# Reading an antibody interface with a DUF2237 protein

The target is a bacterial DUF2237 domain-containing protein: MAELNVLGGPLEPCGTDPMTGFYRDGCCSTGPQDIGRHTICAVVTAEFLEHQRSIGNDLSTPMPQYRFPGLEPGDRWCVTAANWLRAYQDGYASPVVLACTHERTLDVVPIEALRENAVDVPDDLGDL

The starting antibody Fv, with each chain numbered sequentially, is: VH: EVTLKESGPALVKPTQTLTLTCTFSGFSLSSHLIFIGWIRQPPGKALEWLANIYSDDEKYYNPSLKNRLTISKDTSKNQVVLTMTNMDPVDTATYYCARFYAASFDVWGQGTMVTVSS VL: DIQMTQSPSSLSASVGDRVTITCLASEDVIYIIAWYQQKPGKAPKLLIYAANFLQSGVPSRFSGSGSGTDYTLTISSLQPEDFATYYCQQLDGGTITFGGGTKVEIK

Backbone model:
């Protein structure tokens, strides 16, 4: 079966510049090896990056040995569901792209939190 | 409205295999959004998680019981099935199925009491 | 495997009291905490999820708080229907652990 997003549709690519995803394929795909559940397609902000650094998750410094390029505000990146939830609870959630966010996110993060921060709107109202 | 109901035997003899079925209804969602878990509670004791099954058919088991448990789903019948092998009197409990969402069980069945005795 | 220590195991309180129940996790659970209420002979009922989200239909006198390893359920003004057993629950690595429970009794 094709992987699904939190809207029940096909999972869309999150971004390729930088190349994101646990498997570095541009998609927020997941599997048993992805312990951290890198399933949320985030549009990172300066505030989100600063928050993540403050809790010991430095997303700004490149780490070539892990194929991690370091992020800048505006980058799309597949972030872990738990770290995004912590940012949300602390008041520093980044925007998210629902179409690019894997459905397994919902086993950790409430859809209400994602929807509140979504940059994309379902198109189901347009032509119905 | 989502509802869940457990079914299975009320009495099981030691060493037998227990099979419990969770039947759910009121879902208008696709089969990929079915997250179901099983929890038991011995009389007068705390809740104990047994197993979860996720939308992509991934399965997780309580590590202390992993070799005795199997969980599966049949979305065409709106059912999730748990089997537990080699039952013992200490396994006497009320068994619940529940919907899993946002790291929590938001809708529970009424529970079914299973007694294990000779 | 994350261990959950719930305290107290029981408490006595009067209607109108502020009640606080705590869960201590052996490792940081990053707000992935839920709280349940259970009355005798009944299934548990979800009160709080994701540390501080109030489940639909749950009275606002219930609240969740905490961070890291320490999480708290608070009942701001205890009501007669709140005498029950309360459980915390966490998720880590696909594995779920419940606390040992806190029985809240009438004084």
């Amino acid at each position: 079966m094709a992987e699904l997003n939190v809207l029940g549709g096909p999972l869309e690519p999150c971004g390729t510049d930088p190349m994101t995803g646990f498997y570095r394929d541009g998609c927020c795909s997941t599997g048993p090896q992805d312990i951290g559940r890198h399933t949320i397609c985030a549009v990172v902000t300066a505030e989100f990056l600063e928050h993540q650094r403050s809790i010991g998750n430095d997303l700004s410094t490149p780490m070539p040995q892990y194929r991690f390029p370091g992020l800048e505000p505006g980058d799309r990146w597949c972030v872990t569901a738990a770290n995004w939830l912590r940012a949300y609870q602390d008041g520093y959630a980044s925007p998210v792209v629902l179409a690019c966010t894997h459905e397994r996110t919902l086993d950790v993060v409430p859809i209400e939190a994602l929807r509140e921060n979504a940059v994309d709107v379902p198109d189901d109202l347009g032509d119905l | 409205e989502v509802t869940l109901k457990e079914s299975g035997p009320a009495l099981v003899k030691p060493t037998q295999t227990l099979t419990l079925t969770c039947t759910f209804s009121g879902f208008s969602l696709s089969s990929h959004l079915i997250f179901i878990g099983w929890i038991r509670q011995p009389p007068g004791k705390a809740l104990e998680w047994l197993a979860n099954i996720y939308s992509d058919d991934e399965k997780y088991y309580n590590p202390s019981l992993k070799n005795r448990l199997t969980i599966s789903k049949d979305t065409s019948k709106n059912q999730v099935v748990l089997t537990m092998t080699n039952m013992d009197p200490v396994d006497t409990a009320t068994y619940y199925c529940a919907r899993f969402y946002a790291a929590s069980f938001d809708v529970w069945g009424q529970g079914t009491m299973v007694t294990v005795s000779s | 495997d994350i261990q959950m220590t719930q305290s107290p195991s029981s408490l006595s309180a009067s209607v109108g009291d502020r009640v606080t129940i705590t869960c201590l996790a052996s490792e940081d659970v990053i707000y992935i905490i839920a709280w349940y209420q259970q009355k005798p002979g009944k299934a548990p009922k979800l009160l709080i999820y994701a540390a501080n989200f109030l489940q639909s239909g749950v009275p606002s006198r219930f609240s969740g708080s905490g961070s890291g390893t320490d999480y708290t359920l608070t009942i701001s003004s205890l009501q007669p229907e709140d005498f029950a057993t309360y459980y915390c629950q966490q998720l880590d690595g696909g594995t779920i652990t419940f606390g040992g429970g806190t029985k809240v009794e009438i004084k």

None of these binders has been made or tested, so every structure and binding effect here is a prediction.

## Side chains facing target Gln89, Asp90 and Ile111

The first design carries light-chain N52S. In the starting antibody, our working design for now, Asn52 sits in CDR-L2 and hydrogen-bonds to target Gln89. The predicted call on N52S: far worse.

The variant has no reliably modelled position on the target, so its new contacts are unknown. Serine can form hydrogen bonds too, but it is shorter than asparagine and may not reach the glutamine.

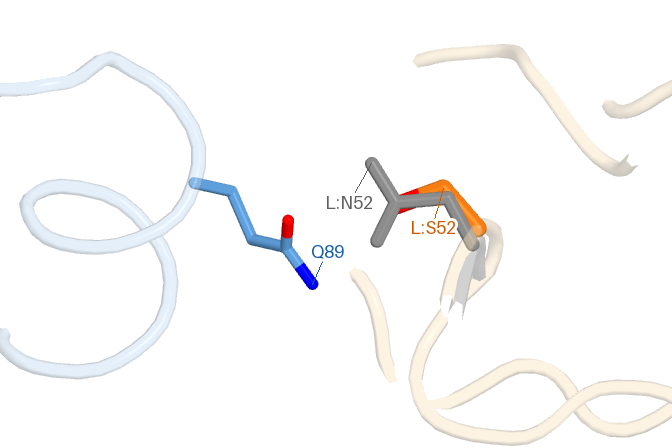
Light-chain N52S overlaid on the working design's pose near target Gln89, with the old side chain gray, the new one orange and the target residue blue. The close-ups each come from a single predicted structure, whose polar contacts are dashed; the description keeps to bonds found in a majority of the models.

Next, heavy-chain F100L+Y101R is combined with light-chain Y31R. In CDR-H3, Phe100 grazes target Asp107, and Tyr101 hydrogen-bonds to the backbone of target Ile111. In CDR-L1, Tyr31 lies against target Arg86, Gln89 and Asp90 and hydrogen-bonds to that aspartate. Binding-wise, the variant is predicted to be severely impaired.

No dependable complex emerges. An arginine at light-chain position 31 might be repelled by target Arg86, but any of the three mutations could be responsible.

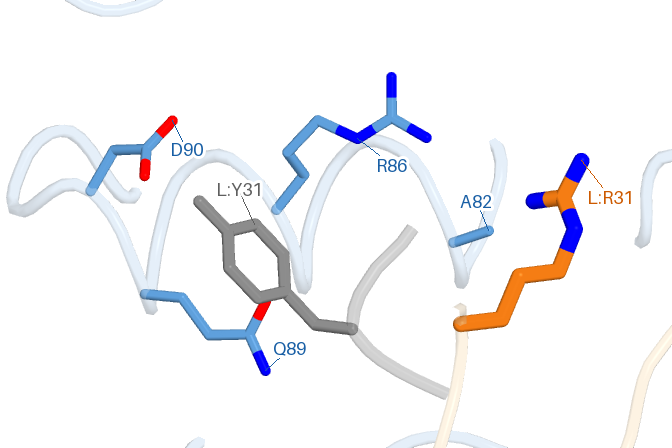
Light-chain Y31R with target Ala82, Arg86, Gln89 and Asp90.

## The heavy chain around target Arg104 and Asp107

Heavy-chain F35G+Y54F+D106V changes all three heavy-chain loops. Phe35 in CDR-H1 rests against target Asp107, Tyr54 in CDR-H2 leans on target Arg104 and Asp107, and Asp106 in CDR-H3 has no lasting contact with the target. For binding, the combination is predicted to be highly detrimental.

How this variant would dock is uncertain. It loses a whole ring and a hydroxyl beside the same target aspartate, which plausibly loosens the fit there, though the valine could also disturb CDR-H3.

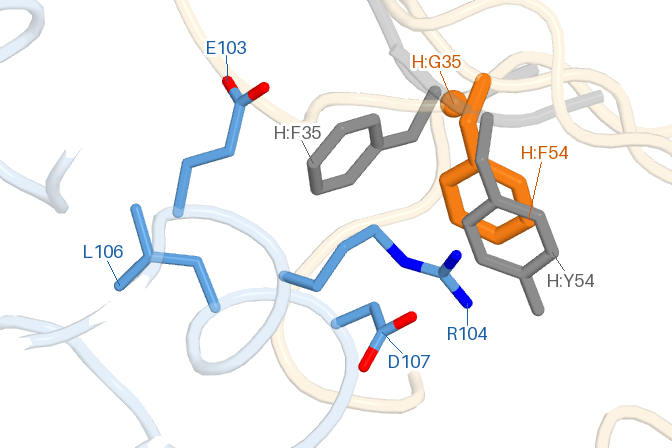
Heavy-chain Y54F and F35G overlaid on the working design's pose, with target Glu103, Arg104, Leu106 and Asp107.

Heavy-chain Y54H+S55G+E58Y stays within CDR-H2. Besides Tyr54, it replaces Ser55, which brushes target Glu103, and Glu58, which forms salt bridges with target Arg37 and Arg104. Once these mutations are in the sequence, affinity is expected to be much lower.

There is no trustworthy structure to inspect. A neutral tyrosine cannot replace glutamate's charge between two arginines, which is one likely cost, but its effect cannot be separated from the other two changes.

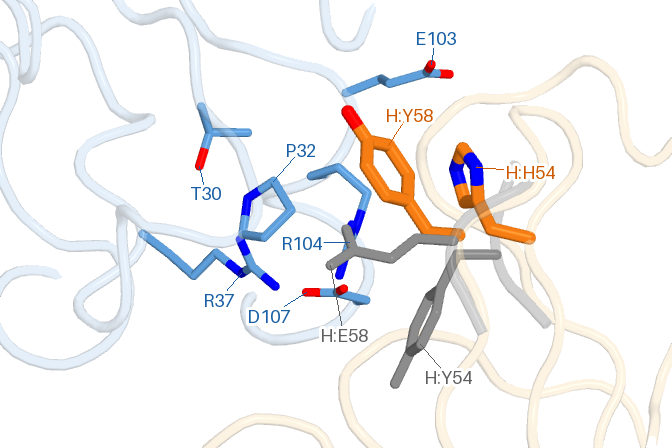
Heavy-chain E58Y and Y54H overlaid on the working design's pose, near target Arg37, Glu103, Arg104 and Asp107.

## CDR-L1 at target Asp90

Light-chain Y31H changes only the tyrosine that spans target Arg86, Gln89 and Asp90. As long as Y31H is included, the binder is predicted to fall far short of the working design.

The histidine's contacts cannot be assigned with confidence. Its smaller ring probably covers less of this surface and cannot reproduce the hydrogen bond from the tyrosine hydroxyl to target Asp90. A need for tyrosine's shape and reach would also fit the earlier design containing Y31R.

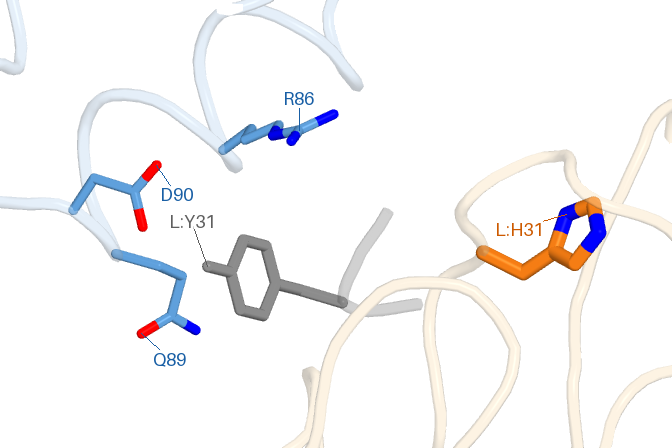
Light-chain Y31H overlaid on the working design's pose, with target Arg86, Gln89 and Asp90.

## The loops near target Asp107 and Arg37

Heavy-chain F35R+Y60D+F100L replaces both phenylalanines near target Asp107, along with Tyr60 of CDR-H2, which hydrogen-bonds to target Arg37. The computed call: better. This becomes the working design.

Heavy-chain Arg35 still lies against target Asp107 and now forms salt bridges with both it and target Glu103. Heavy-chain Asp60 only skims target Arg37, and heavy-chain Leu100 makes no consistent contact. Elsewhere, heavy-chain Asp56 settles against target Arg104, and heavy-chain Tyr101 against target Leu106 and Pro110. A positive charge facing two acidic residues is an appealing explanation, although this design alone cannot assign the credit.

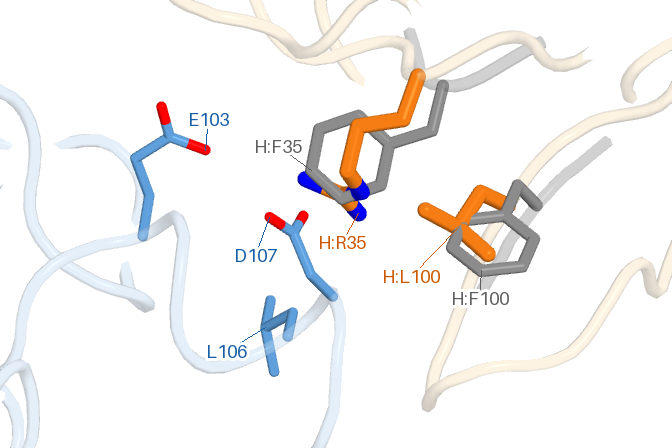
Heavy-chain F35R and F100L with target Glu103, Leu106 and Asp107.

The next design pairs heavy-chain Y54V with light-chain L91I+G93T. The tyrosine lies against target Arg104 and Asp107, while Leu91 and Gly93, both in CDR-L3, have no stable target contacts. Binding-wise, this variant is modelled as badly impaired.

Its placement on the target is unresolved. Short, branched valine is unlikely to cover the surface that a tyrosine ring does, and the light-chain mutations might alter loop shape as well.

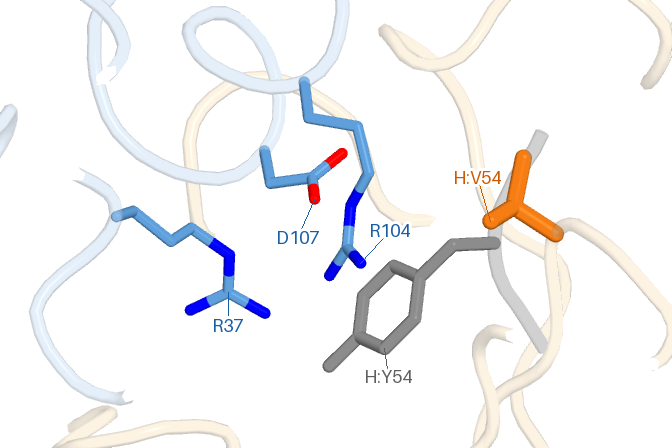
Heavy-chain Y54V overlaid on the working design's pose, with target Arg37, Arg104 and Asp107.

Heavy-chain D60Y puts the starting tyrosine back in place of the aspartate that skims target Arg37. For binding to the target, D60Y is predicted to be beneficial, and it joins the working design.

The restored tyrosine makes only glancing contact with target Arg37 and Arg104. Meanwhile, heavy-chain Ser55 loses a hydrogen bond to target Glu103, and heavy-chain Glu58 and Tyr101 lose their packing against target Pro32 and Pro110, respectively. These contacts do not explain the gain. The result does show that the earlier improvement came from F35R, F100L or both, in spite of Y60D.

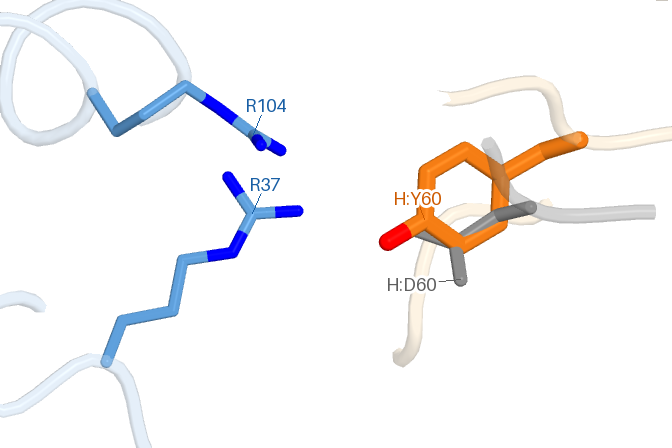
Heavy-chain D60Y with target Arg37 and Arg104.

Heavy-chain R35A swaps out an arginine that now lies along target Leu106 and Asp107 and forms a salt bridge with the latter. With R35A in the sequence, predicted affinity is far lower.

No bound arrangement stands out for the variant. Alanine has neither the charge to pair with the aspartate nor the bulk to reach it. Since the starting phenylalanine also supports a modelled complex, size probably matters here alongside charge.

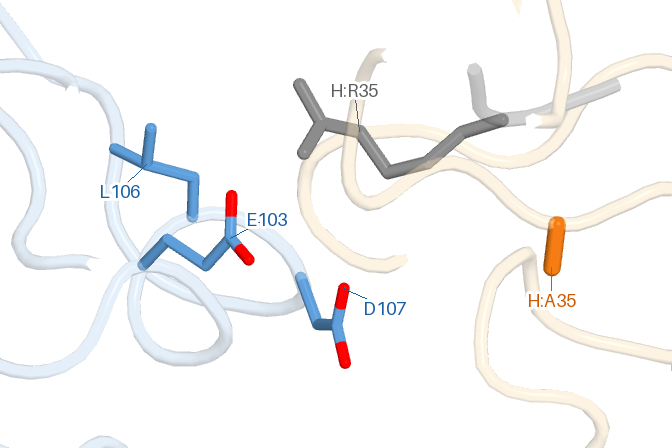
Heavy-chain R35A with target Glu103, Leu106 and Asp107.

## CDR-L1 beside target Arg86

Light-chain I30G removes a CDR-L1 side chain that rests against target Arg86. As long as it carries I30G, the binder is expected to outbind the working design, so the mutation is kept.

The glycine has just fleeting contact with target Leu85 and Arg86, and no new interaction accounts for the gain. Less bulk or a more flexible backbone may let the neighboring light-chain Asp28 and Tyr31 sit more comfortably against the target helix.

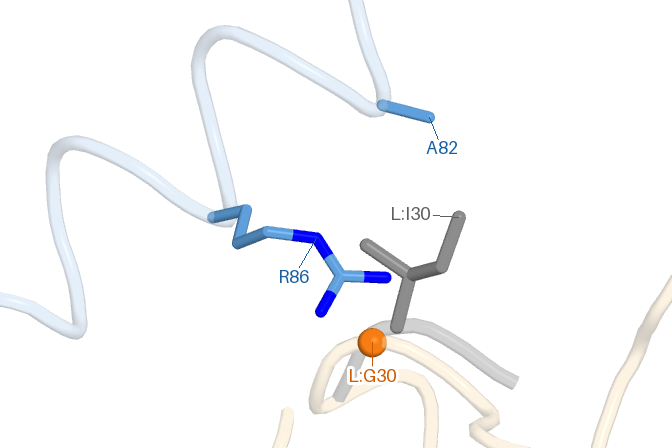
Light-chain I30G with target Ala82 and Arg86.

Light-chain G30Q then puts a long polar side chain at this same spot beside target Leu85 and Arg86. The predicted call on G30Q: worse. Glycine stays.

The glutamine brushes target Ala82, Asn83, Leu85 and Arg86 without engaging any of them firmly. Glycine now ranks above both a hydrophobic and a polar residue, which suggests that space or backbone freedom counts for more here than polarity.

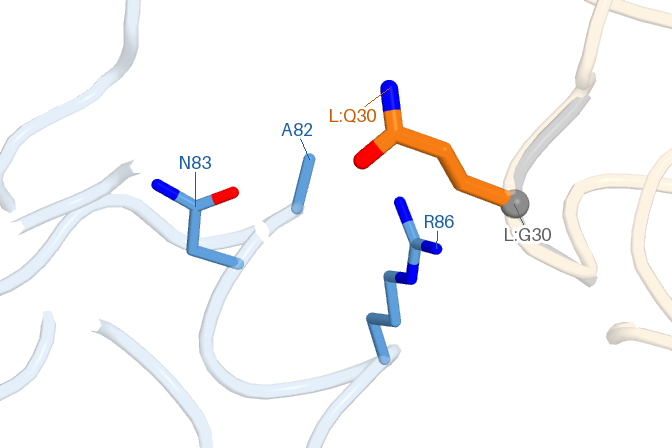
Light-chain G30Q with target Ala82, Asn83 and Arg86.

## CDR-H1 near target Leu4

Heavy-chain H32S replaces a CDR-H1 histidine that sits against target Leu4 and Glu103. Binding-wise, the H32S variant is predicted to be essentially unchanged, and the working design keeps its histidine.

Serine touches the same two residues only lightly. The ring's packing apparently adds little, a reminder that a visible contact need not be a valuable one.

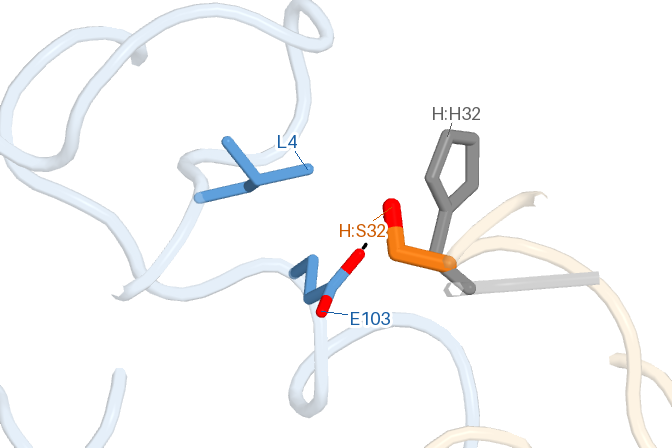
Heavy-chain H32S with target Leu4 and Glu103.

## The target's arginines and the Pro110 patch

Heavy-chain D56S comes together with light-chain D28L+F53Y. Asp56 in CDR-H2 forms a salt bridge with target Arg104, and Asp28 in CDR-L1 forms one with target Arg86. Phe53 in CDR-L2 nestles against target Tyr88, Pro110, Glu112 and Ala113. For binding, this set is computed to be strongly detrimental.

The modelled complex is too uncertain to give new contacts. Losing a charge pair on each chain could explain the drop, and the added hydroxyl might also fit poorly, but none of these changes is tried alone.

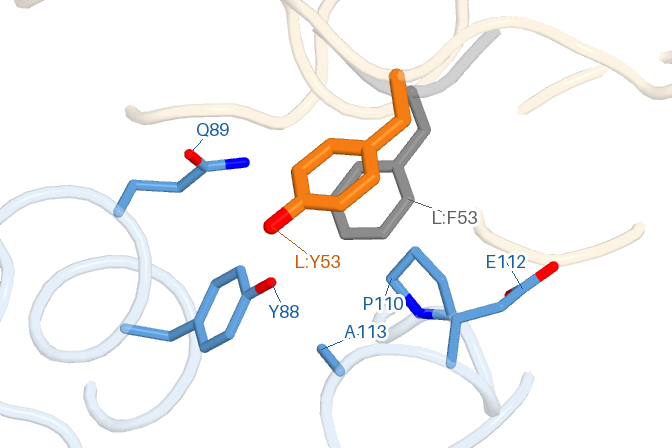
Light-chain F53Y overlaid on the working design's pose, with target Tyr88, Gln89, Pro110, Glu112 and Ala113.

Heavy-chain Y101I exchanges the CDR-H3 tyrosine that hydrogen-bonds to the backbone of target Ile111. Once Y101I is in the sequence, affinity is expected to stay about the same. The tyrosine is retained.

Isoleucine gives up the hydrogen bond and merely grazes target Leu106 and Asp107. That bond may be worth little overall, perhaps because water can satisfy the target backbone about as well.

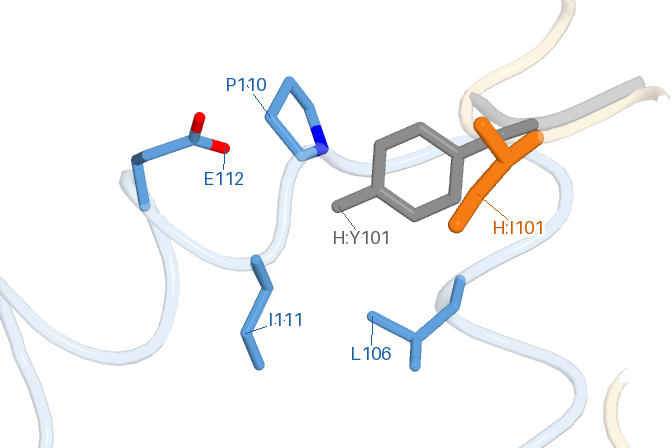
Heavy-chain Y101I with target Leu106, Pro110, Ile111 and Glu112.

## CDR-H1 together with CDR-L3

Heavy-chain H32S+R35A is combined with light-chain L91N. The histidine contacts target Leu4 and Glu103, the arginine lies against target Asp107 in a salt bridge, and the leucine has no regular partner on the target. With these mutations included, the binder is predicted to trail the working design by a wide margin.

It cannot be placed reliably on the target. Because H32S alone is roughly neutral and R35A alone is very costly, losing the arginine is probably enough to explain the result. The effect of L91N remains unknown.

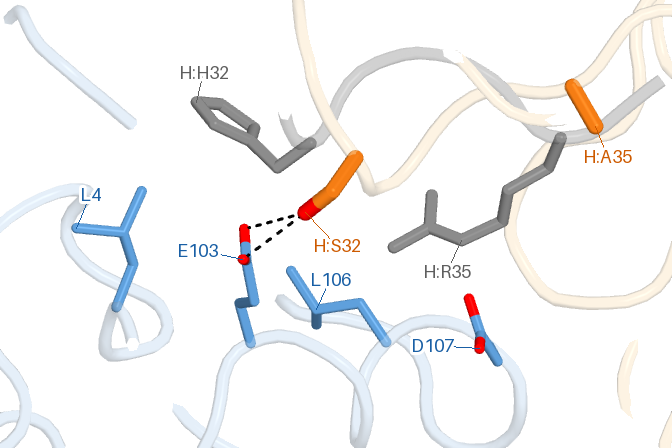
Heavy-chain H32S and R35A with target Leu4, Glu103, Leu106 and Asp107.

## The whole interface

The best design overall carries heavy-chain F35R+F100L and light-chain I30G. It has a confidently modelled interface and is predicted to bind far better than the start.

Its sequence is: VH: EVTLKESGPALVKPTQTLTLTCTFSGFSLSSHLIRIGWIRQPPGKALEWLANIYSDDEKYYNPSLKNRLTISKDTSKNQVVLTMTNMDPVDTATYYCARLYAASFDVWGQGTMVTVSS VL: DIQMTQSPSSLSASVGDRVTITCLASEDVGYIIAWYQQKPGKAPKLLIYAANFLQSGVPSRFSGSGSGTDYTLTISSLQPEDFATYYCQQLDGGTITFGGGTKVEIK

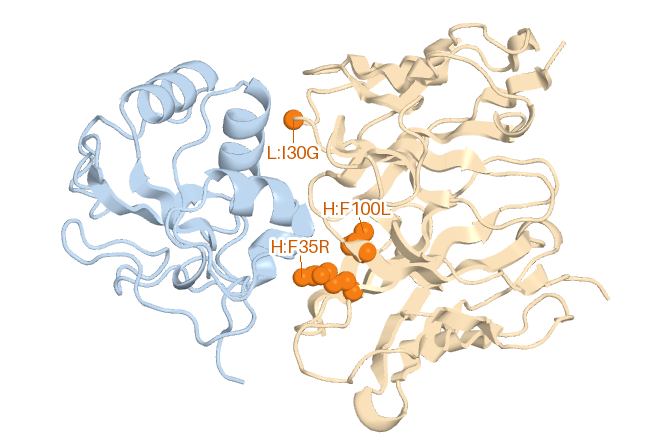
The final complex, with the target pale blue, the binder pale orange and the side chains that differ from the start shown as orange spheres.

The predictions favor a binder that complements the charges on this target's helices. Single mutations give the clearest guidance: a long, positive arginine at heavy-chain position 35 for target Asp107, a tyrosine at light-chain position 31 across target Arg86, Gln89 and Asp90, and an asparagine at light-chain position 52 for target Gln89. Glycine is preferred to isoleucine or glutamine at light-chain position 30, and tyrosine to aspartate at heavy-chain position 60.

Other preferences rest on modelled contacts and combined mutations, so they are less certain. Acidic residues meet the target's arginines, with heavy-chain Asp56 and Glu58 at target Arg104, that glutamate also at target Arg37, and light-chain Asp28 at target Arg86. Aromatic rings supply packing, with heavy-chain Tyr54 at target Asp107 and light-chain Phe53 around target Pro110. Heavy-chain Ala102 and Ala103, never varied, make backbone hydrogen bonds to target Leu106 and Asp107.

Heavy-chain positions 32 and 101 look more tolerant, accepting serine and isoleucine respectively. The predictions argue against shortening heavy-chain Arg35, light-chain Tyr31 or light-chain Asn52, against adding bulk at light-chain position 30, and against combinations that remove heavy-chain Tyr54 or the acidic partners of the target's arginines.